A binder for this site on the DUF6916 domain-containing protein from Dokdonella faces a mixed chemical problem. The target's strands expose aromatic and aliphatic side chains among glutamines and charged groups, and covering the greasy ones risks cutting the polar ones off from water.

The target sequence: MTASMRHEDFAALAGRPCRLIAQPEDGGGERAGVLSDVEERRERQGYEQFALLFRADGAPQQGLYDVVFDGEPVRQIFLVPIGIEGGQVVYEACFNRAIGAA

The starting minibinder, 83 residues long: MKELINKIREIVEEYAKKNPYKLKIVEPENGIVYKAPTLKKDEEGNEIIYIYFYPTDDRIHRSIQKKSKKTGKYYVERGTIEI

This is the structural model for those sequences.
């Protein structure tokens, strides 16, 4: 059974390169990216909230991505482009999920 | 907790009835995403590619991926839906 990643799991991956593979129905394609920032976790009424920022080349493309870190299981994450910095797209993945859900 | 997720789903589905989209429910690592493809254009002729509904914090976000008629560039418009 593969457990969902927690904030601390992403924090351990901060700064690491990854592959962002868009679902074909969202336009497809693969982008080399980096998990550039893991925002501080917030806790509200039994939910944890945080965001991940990814940087990647290519055209901005919102959608569902298979996110691949070397040595990690493939994870599907919904990414939203929020800007372009230094010629790279900045993607945001917002997390808002129950703490302690079984 | 299952009840909260189901309640959010119900709210989004009620919103979708007012806007005739066929919703696909997807559960990526960062939650539940309601995905609505479209072939429509807005009033300025920009192509509307996808509309996404996703819960964050205490509201539901609506994120619209478009392609500009003037520039040909893809961009995203964001909004929220009160719940």
């Amino acid at each position: 059974m593969t457990a969902s990643m927690r904030h601390e799991d992403f924090a351990a991956l901060a700064g690491r390169p990854c592959r962002l593979i868009a679902q074909p129905e969202d336009g497809g394609g693969e982008r080399a990216g980096v998990l550039s920032d893991v925002e501080e976790r917030r806790e509200r009424q039994g939910y944890e909230q945080f965001a991940l920022l990814f940087r990647a080349d290519g055209a901005p493309q919102q959608g569902l991505y298979d996110v691949v870190f070397d040595g990690e299981p493939v994870r599907q994450i919904f990414l939203v482009p929020i800007g372009i910095e230094g010629g790279q797209v900045v993607y945001e993945a917002c997390f808002n999920r129950a703490i302690g859900a079984a | 907790m299952k009840e909260l997720i189901n309640k959010i789903r119900e709210i989004v589905e009620e919103y979708a009835k007012k806007n005739p989209y066929k919703l696909k429910i997807v559960e990526p690592e960062n939650g539940i995403v309601y995905k609505a493809p479209t072939l429509k254009k807005d009033e300025e002729g920009n192509e509307i590619i996808y509309i996404y509904f996703y819960p964050t914090d205490d509201r539901i976000h609506r994120s619209i991926q478009k392609k500009s008629k003037k520039t040909g560039k893809y961009y995203v418009e964001r909004g929220t839906i009160e719940i």

Every structure here is modeled and every binding outcome is predicted from such a model, with nothing measured. Each candidate makes one or two swaps in the template, meaning the best binder so far.

## Positions 29 and 56

What do E29->R in a loop and T56->S in strand 3 do? Predicted affinity is lower. Neither this candidate nor the starting template docks reliably, so contacts cannot say why.

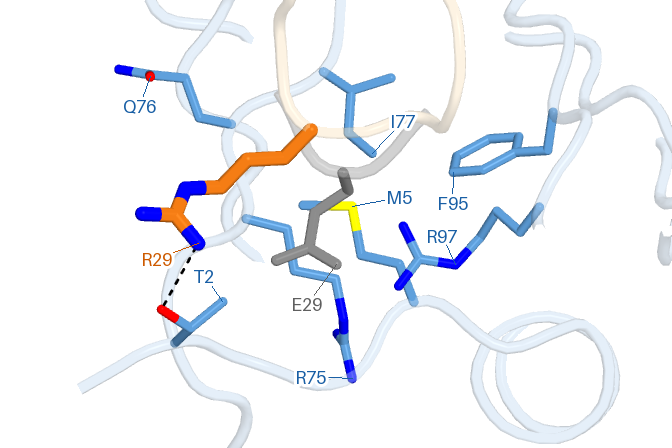
E29->R near target R75, Q76 and R97, with the old side chain gray, the new one orange and target residues blue. Throughout, dashed lines are the polar contacts of just the one model drawn; some don't hold up in repeat predictions, and the text doesn't count them.

## Along strand 3

How about Y50->T with T56->Y, both in strand 3? Predicted affinity is far higher, and this becomes the template. The binder now has a defined placement: T50 hydrogen-bonds to target Q62, while Y56 rests against target Q49, F50, C94 and F95. A broad ring plausibly suits that aromatic patch, though either swap could drive the gain.

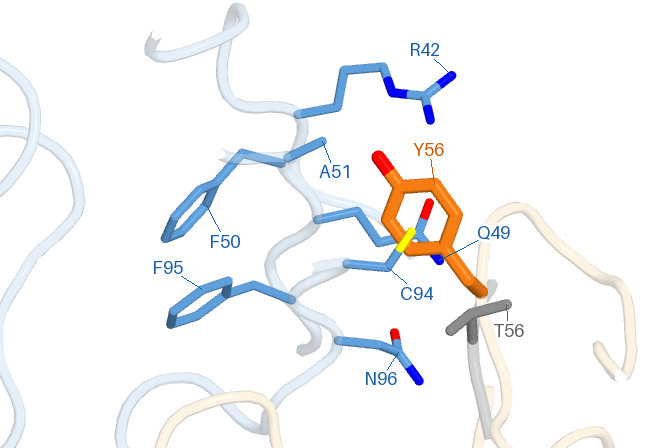
T56->Y beside target Q49, F50, C94 and F95.

## The N-terminus and strand 2

What follows from M1->L and K35->Y? The candidate is predicted to bind far worse. L1 still touches target Y47 but lacks methionine's backbone hydrogen bond to target Q45. In strand 2, lysine's salt bridge to target D26 and hydrogen bond to E25's backbone give way to a glancing E25 contact. That acidic loop probably prefers a positive partner.

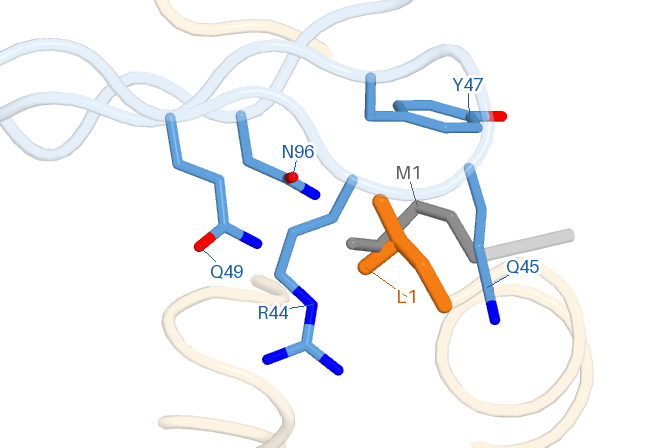
M1->L near target Q45 and Y47.

## Helix 1 and strand 5

What happens with I5->E in helix 1 and Y74->E in strand 5? Predicted affinity is higher, so both join the template. Position 5 leaves target Y47, position 74 still only grazes target P60, and binder K24 loses its salt bridge to target E25. These contacts do not explain the gain.

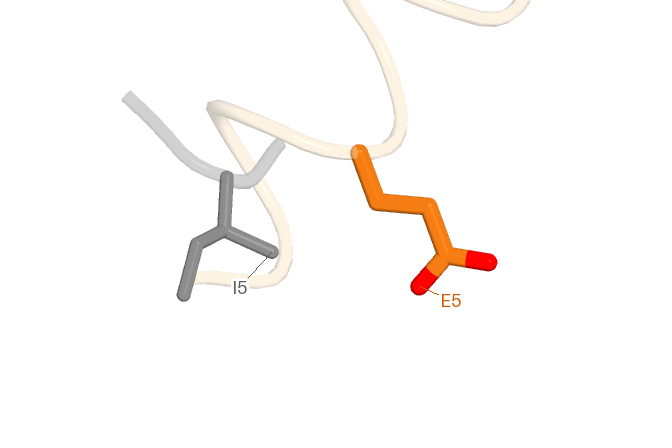
I5->E, with the old binder overlaid on the new pose and no target residue close enough to draw.

## Strands 3 and 4

How does Y52->A in strand 3 fare with Q65->D in strand 4? This pair is predicted to bind much worse. Y52 hydrogen-bonds to target D26 and lies against Q62, G63 and F78; alanine retains only F78. D65 loses glutamine's hydrogen bonds to the target backbone at P60 and Q62, consistent with a side chain that cannot donate them.

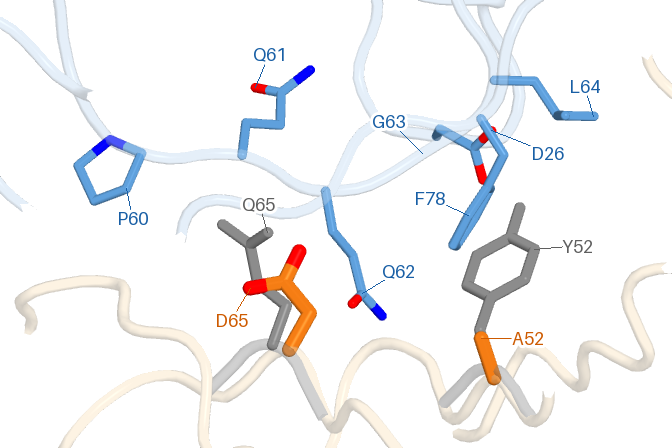
Y52->A and Q65->D with target D26, P60, Q62 and F78.

## Leucine at 30

What does the loop swap N30->L do alone? Predicted affinity is far lower, and no reliable placement remains. N30 nestles against target F78 and F95, hydrogen-bonding to the backbone of F78 and C94. Leucine is similar in size but lacks the amide, a likely reason for the drop.

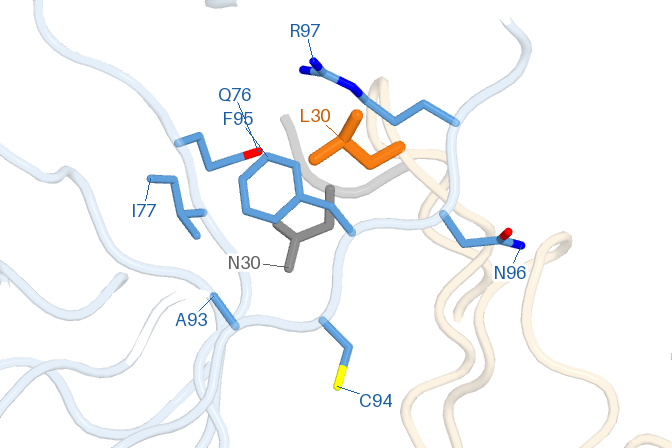
N30->L overlaid on the template's pose, near target C94, F95 and N96.

## Positions 52 and 57

What about Y52->Q with the loop swap D57->H? Much worse binding is predicted. Q52 keeps target F78 but loses D26, Q62 and G63. Histidine trades a salt bridge with target R42 for simple packing and a hydrogen bond to target Q49. Either change could be costly.

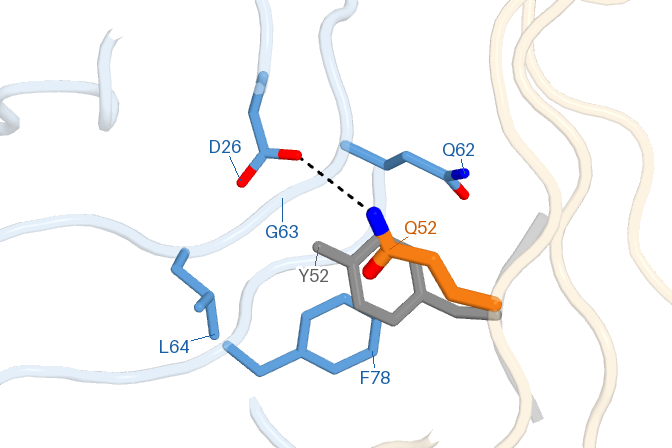
Y52->Q among target D26, Q62, G63 and F78.

## Leucine at 65

How does Q65->L do by itself? Predicted affinity is far lower. Leucine still touches target Q62, but its side chain cannot hydrogen-bond to the backbone there or at P60. New packing elsewhere, including binder L4 against target Y47, apparently cannot compensate.

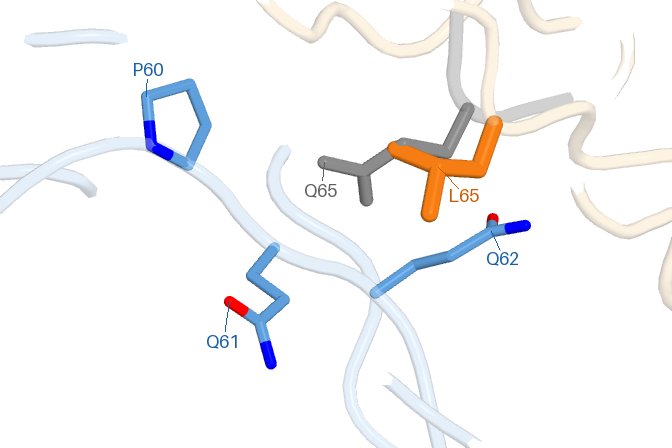
Q65->L beside target P60, Q61 and Q62.

## Shorter polar side chains

What comes of N30->S plus Q65->N? The candidate is predicted to bind far worse. Serine only brushes the target patch where asparagine makes hydrogen bonds. N65 bonds to target Q62 but misses the backbone of P60 and Q62. Reach seems to matter as well as polarity.

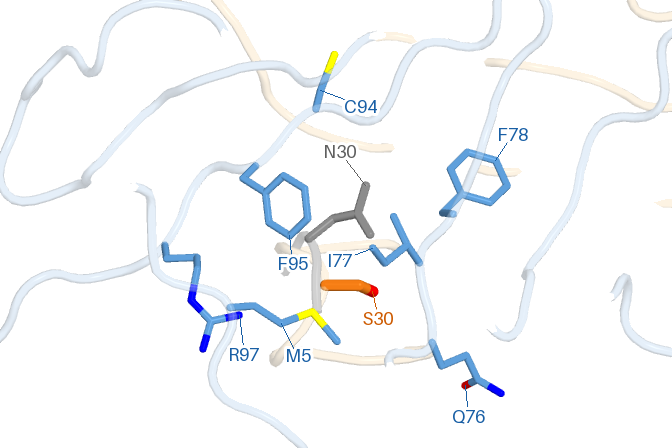
N30->S near target F78, C94 and F95.

## Positions 30 and 56

And N30->Y together with Y56->M? Predicted affinity is much lower, with no dependable docking. The amide that bonds to the target backbone and the ring against target F50 and F95 disappear together, so their effects cannot be separated here.

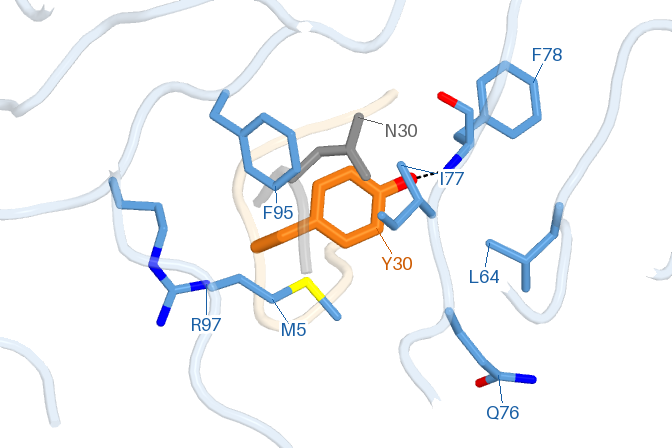
N30->Y near target M5, I77, F78 and F95.

## Lysine at 65

Where does Q65->K land? It is predicted to bind worse. Lysine stays against target Q62 but loses the backbone hydrogen bonds at P60 and Q62. Since lysine can donate such bonds, glutamine's geometry probably matters too.

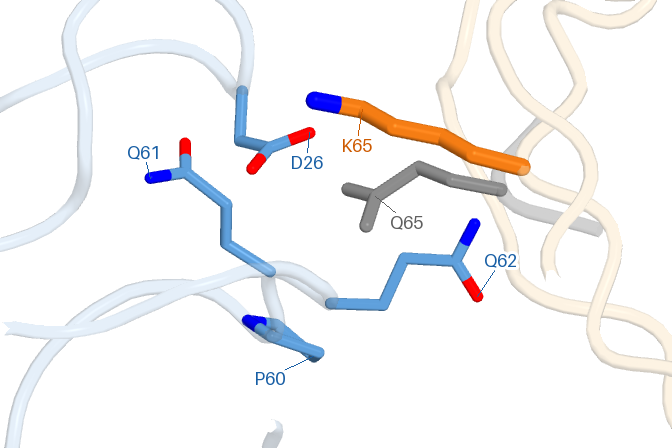
Q65->K with target D26, P60, Q61 and Q62.

## Glycine at 28

What is the effect of the loop swap P28->G? Predicted affinity is lower. Proline sits against target L64, Q76 and I77, whereas glycine merely skims L64 and Q76. Removing the ring likely costs both nonpolar contact and loop stiffness.

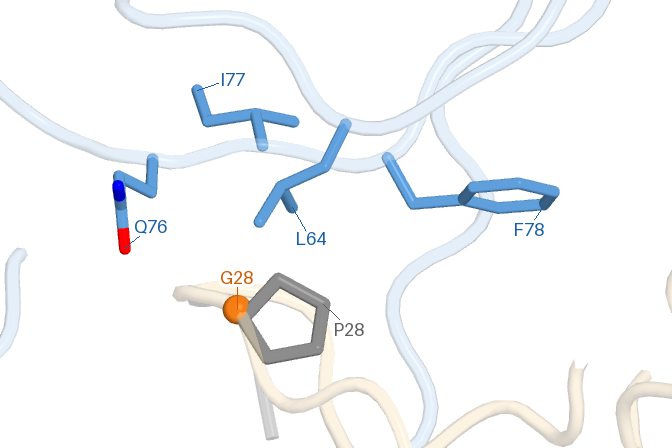
P28->G beside target L64, Q76 and I77.

## Glycine at 20

What is the effect of P20->G, also in a loop? Better binding is predicted, making this the template. Neither residue holds a steady contact with the target. Elsewhere, binder E29 gains packing against target R75 and I77, while binder Q65 loses target Q61. The binder may settle differently, but direct contacts offer no explanation.

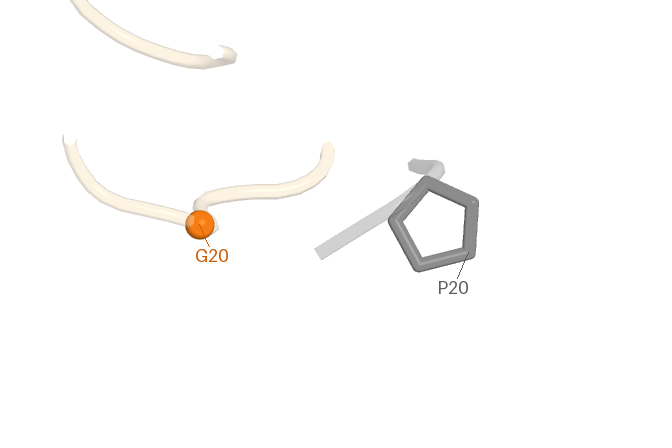
P20->G, with the old binder overlaid on the new pose and no target residue within drawing range.

## Amides at 30 and 52

How do N30->Q and Y52->N fare together? Predicted affinity is far lower. Q30 preserves the hydrogen bonds to the target backbone, although nearby binder P28 loses target Q76 and I77. N52 keeps target F78 and bonds to Q62, but gives up D26, G63 and L64. The missing ring, a shifted loop or both could be responsible.

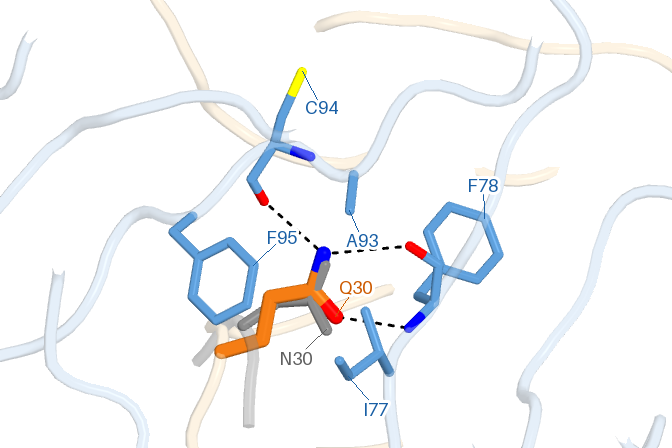
N30->Q near target F78, C94 and F95.

## Glutamate at 56

What does Y56->E do alone? It is predicted to bind worse. Of the ring's target partners, Q49, F50, C94 and F95, only C94 remains. The new carboxylate also sits near target E92, probably adding repulsion to the lost packing.

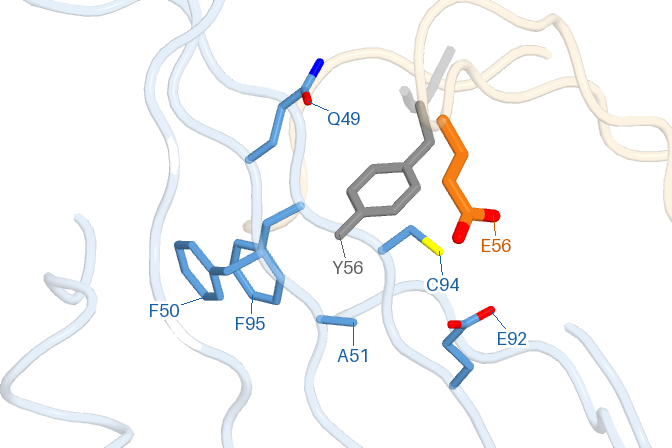
Y56->E among target F50, E92, C94 and F95.

## Positions 29 and 76

What about E29->F with V76->L in strand 5? Predicted affinity is much lower, and the placement becomes uncertain. In the template, E29 forms salt bridges with target R75 and R97, and V76 touches target P81. Losing the charge pairing is a plausible cause, though the larger leucine may contribute.

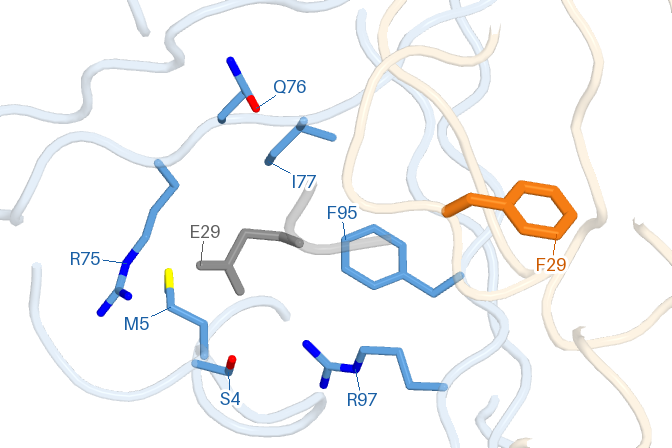
E29->F overlaid on the template's pose, near target M5, R75 and R97.

## Tyrosine at 30

How does N30->Y fare alone? Far worse binding is predicted. Tyrosine contacts target M5, I77, F95 and R97 and still bonds to F78's backbone, but the bonds to C94 and N96 vanish. Binder P28 also loses its packing, suggesting that the bulky ring displaces the loop.

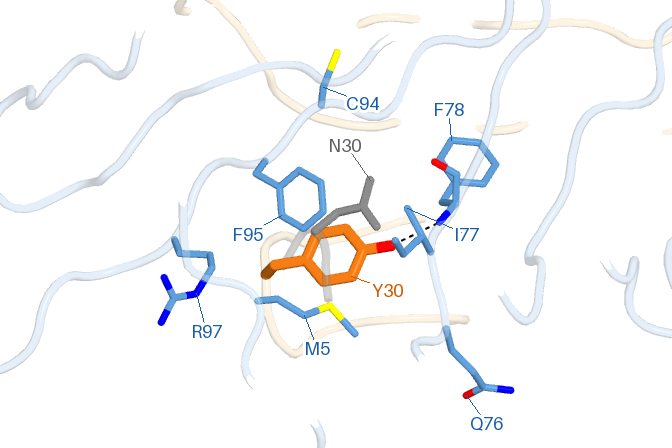
N30->Y among target M5, I77, F78, F95 and R97.

## Positions 35 and 56

What follows from K35->R and Y56->I? Predicted affinity is lower. Arginine keeps the salt bridge to target D26, but replaces the one to E25 with packing and a bond to its backbone. Isoleucine retains only target C94. Reduced coverage of the aromatic patch may contribute, as with Y56->E.

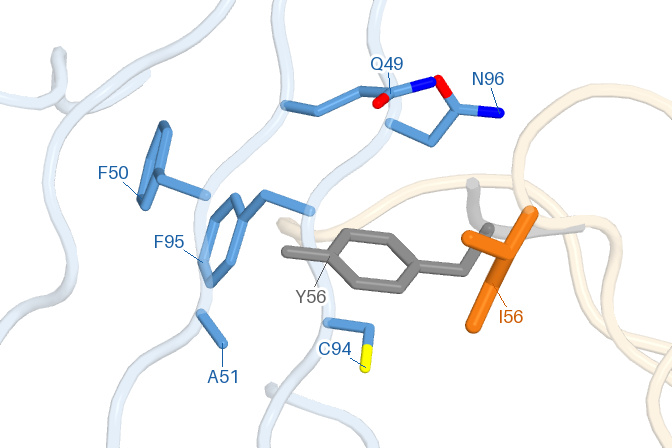
Y56->I beside target Q49, F50, C94 and F95.

## Positions 54 and 57

What happens with Y54->R in strand 3 and D57->N? The candidate is predicted to bind far worse. Y54 spans target F78, V80 and C94, while arginine keeps only F78, perhaps a poor match for that nonpolar surface. Position 57 still hydrogen-bonds to target Q49, but its lost charge could also matter.

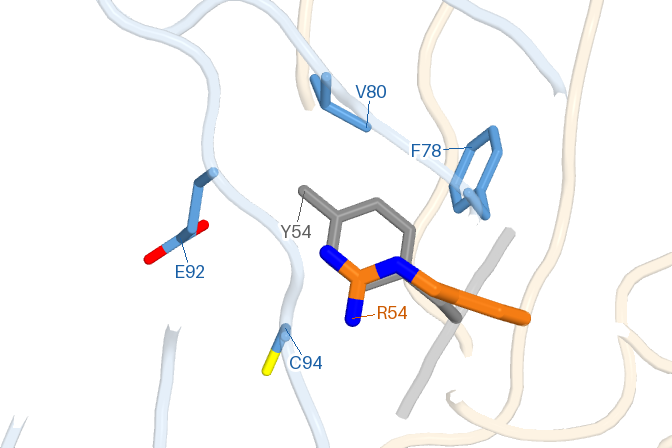
Y54->R near target F78, V80, E92 and C94.

## What this target wants

The best candidate carries I5->E, P20->G, Y50->T, T56->Y and Y74->E. Its interface is modeled with confidence, and its predicted affinity is far higher than the starting binder's.

Its sequence: MKELENKIREIVEEYAKKNGYKLKIVEPENGIVYKAPTLKKDEEGNEIITIYFYPYDDRIHRSIQKKSKKTGKEYVERGTIEI

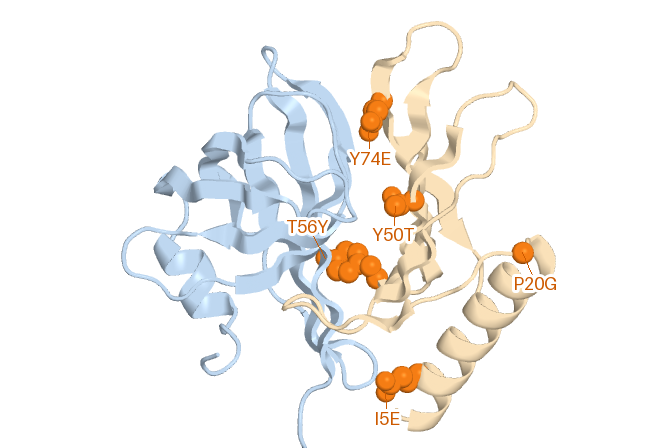
The final complex, with the target pale blue, the binder pale orange and side chains that differ from the start as orange spheres.

The predictions favor tyrosines at binder positions 52, 54 and 56, covering the target surface around F78, C94 and F95, though only position 56 is tested alone. They also favor precisely sized amides that bond to the target backbone: N30 for F78 and C94, and Q65 for P60 and Q62. Binder P28 adds compact packing against target L64 and I77.

Paired swaps tentatively support an acid at binder position 29 facing target R75 and R97, a positive charge at 35 facing target E25 and D26, and threonine at 50 beside target Q62. The predictions argue against replacing either amide with a greasy side chain, stripping the rings from positions 28, 52, 54 or 56, and placing a negative charge beside target E92.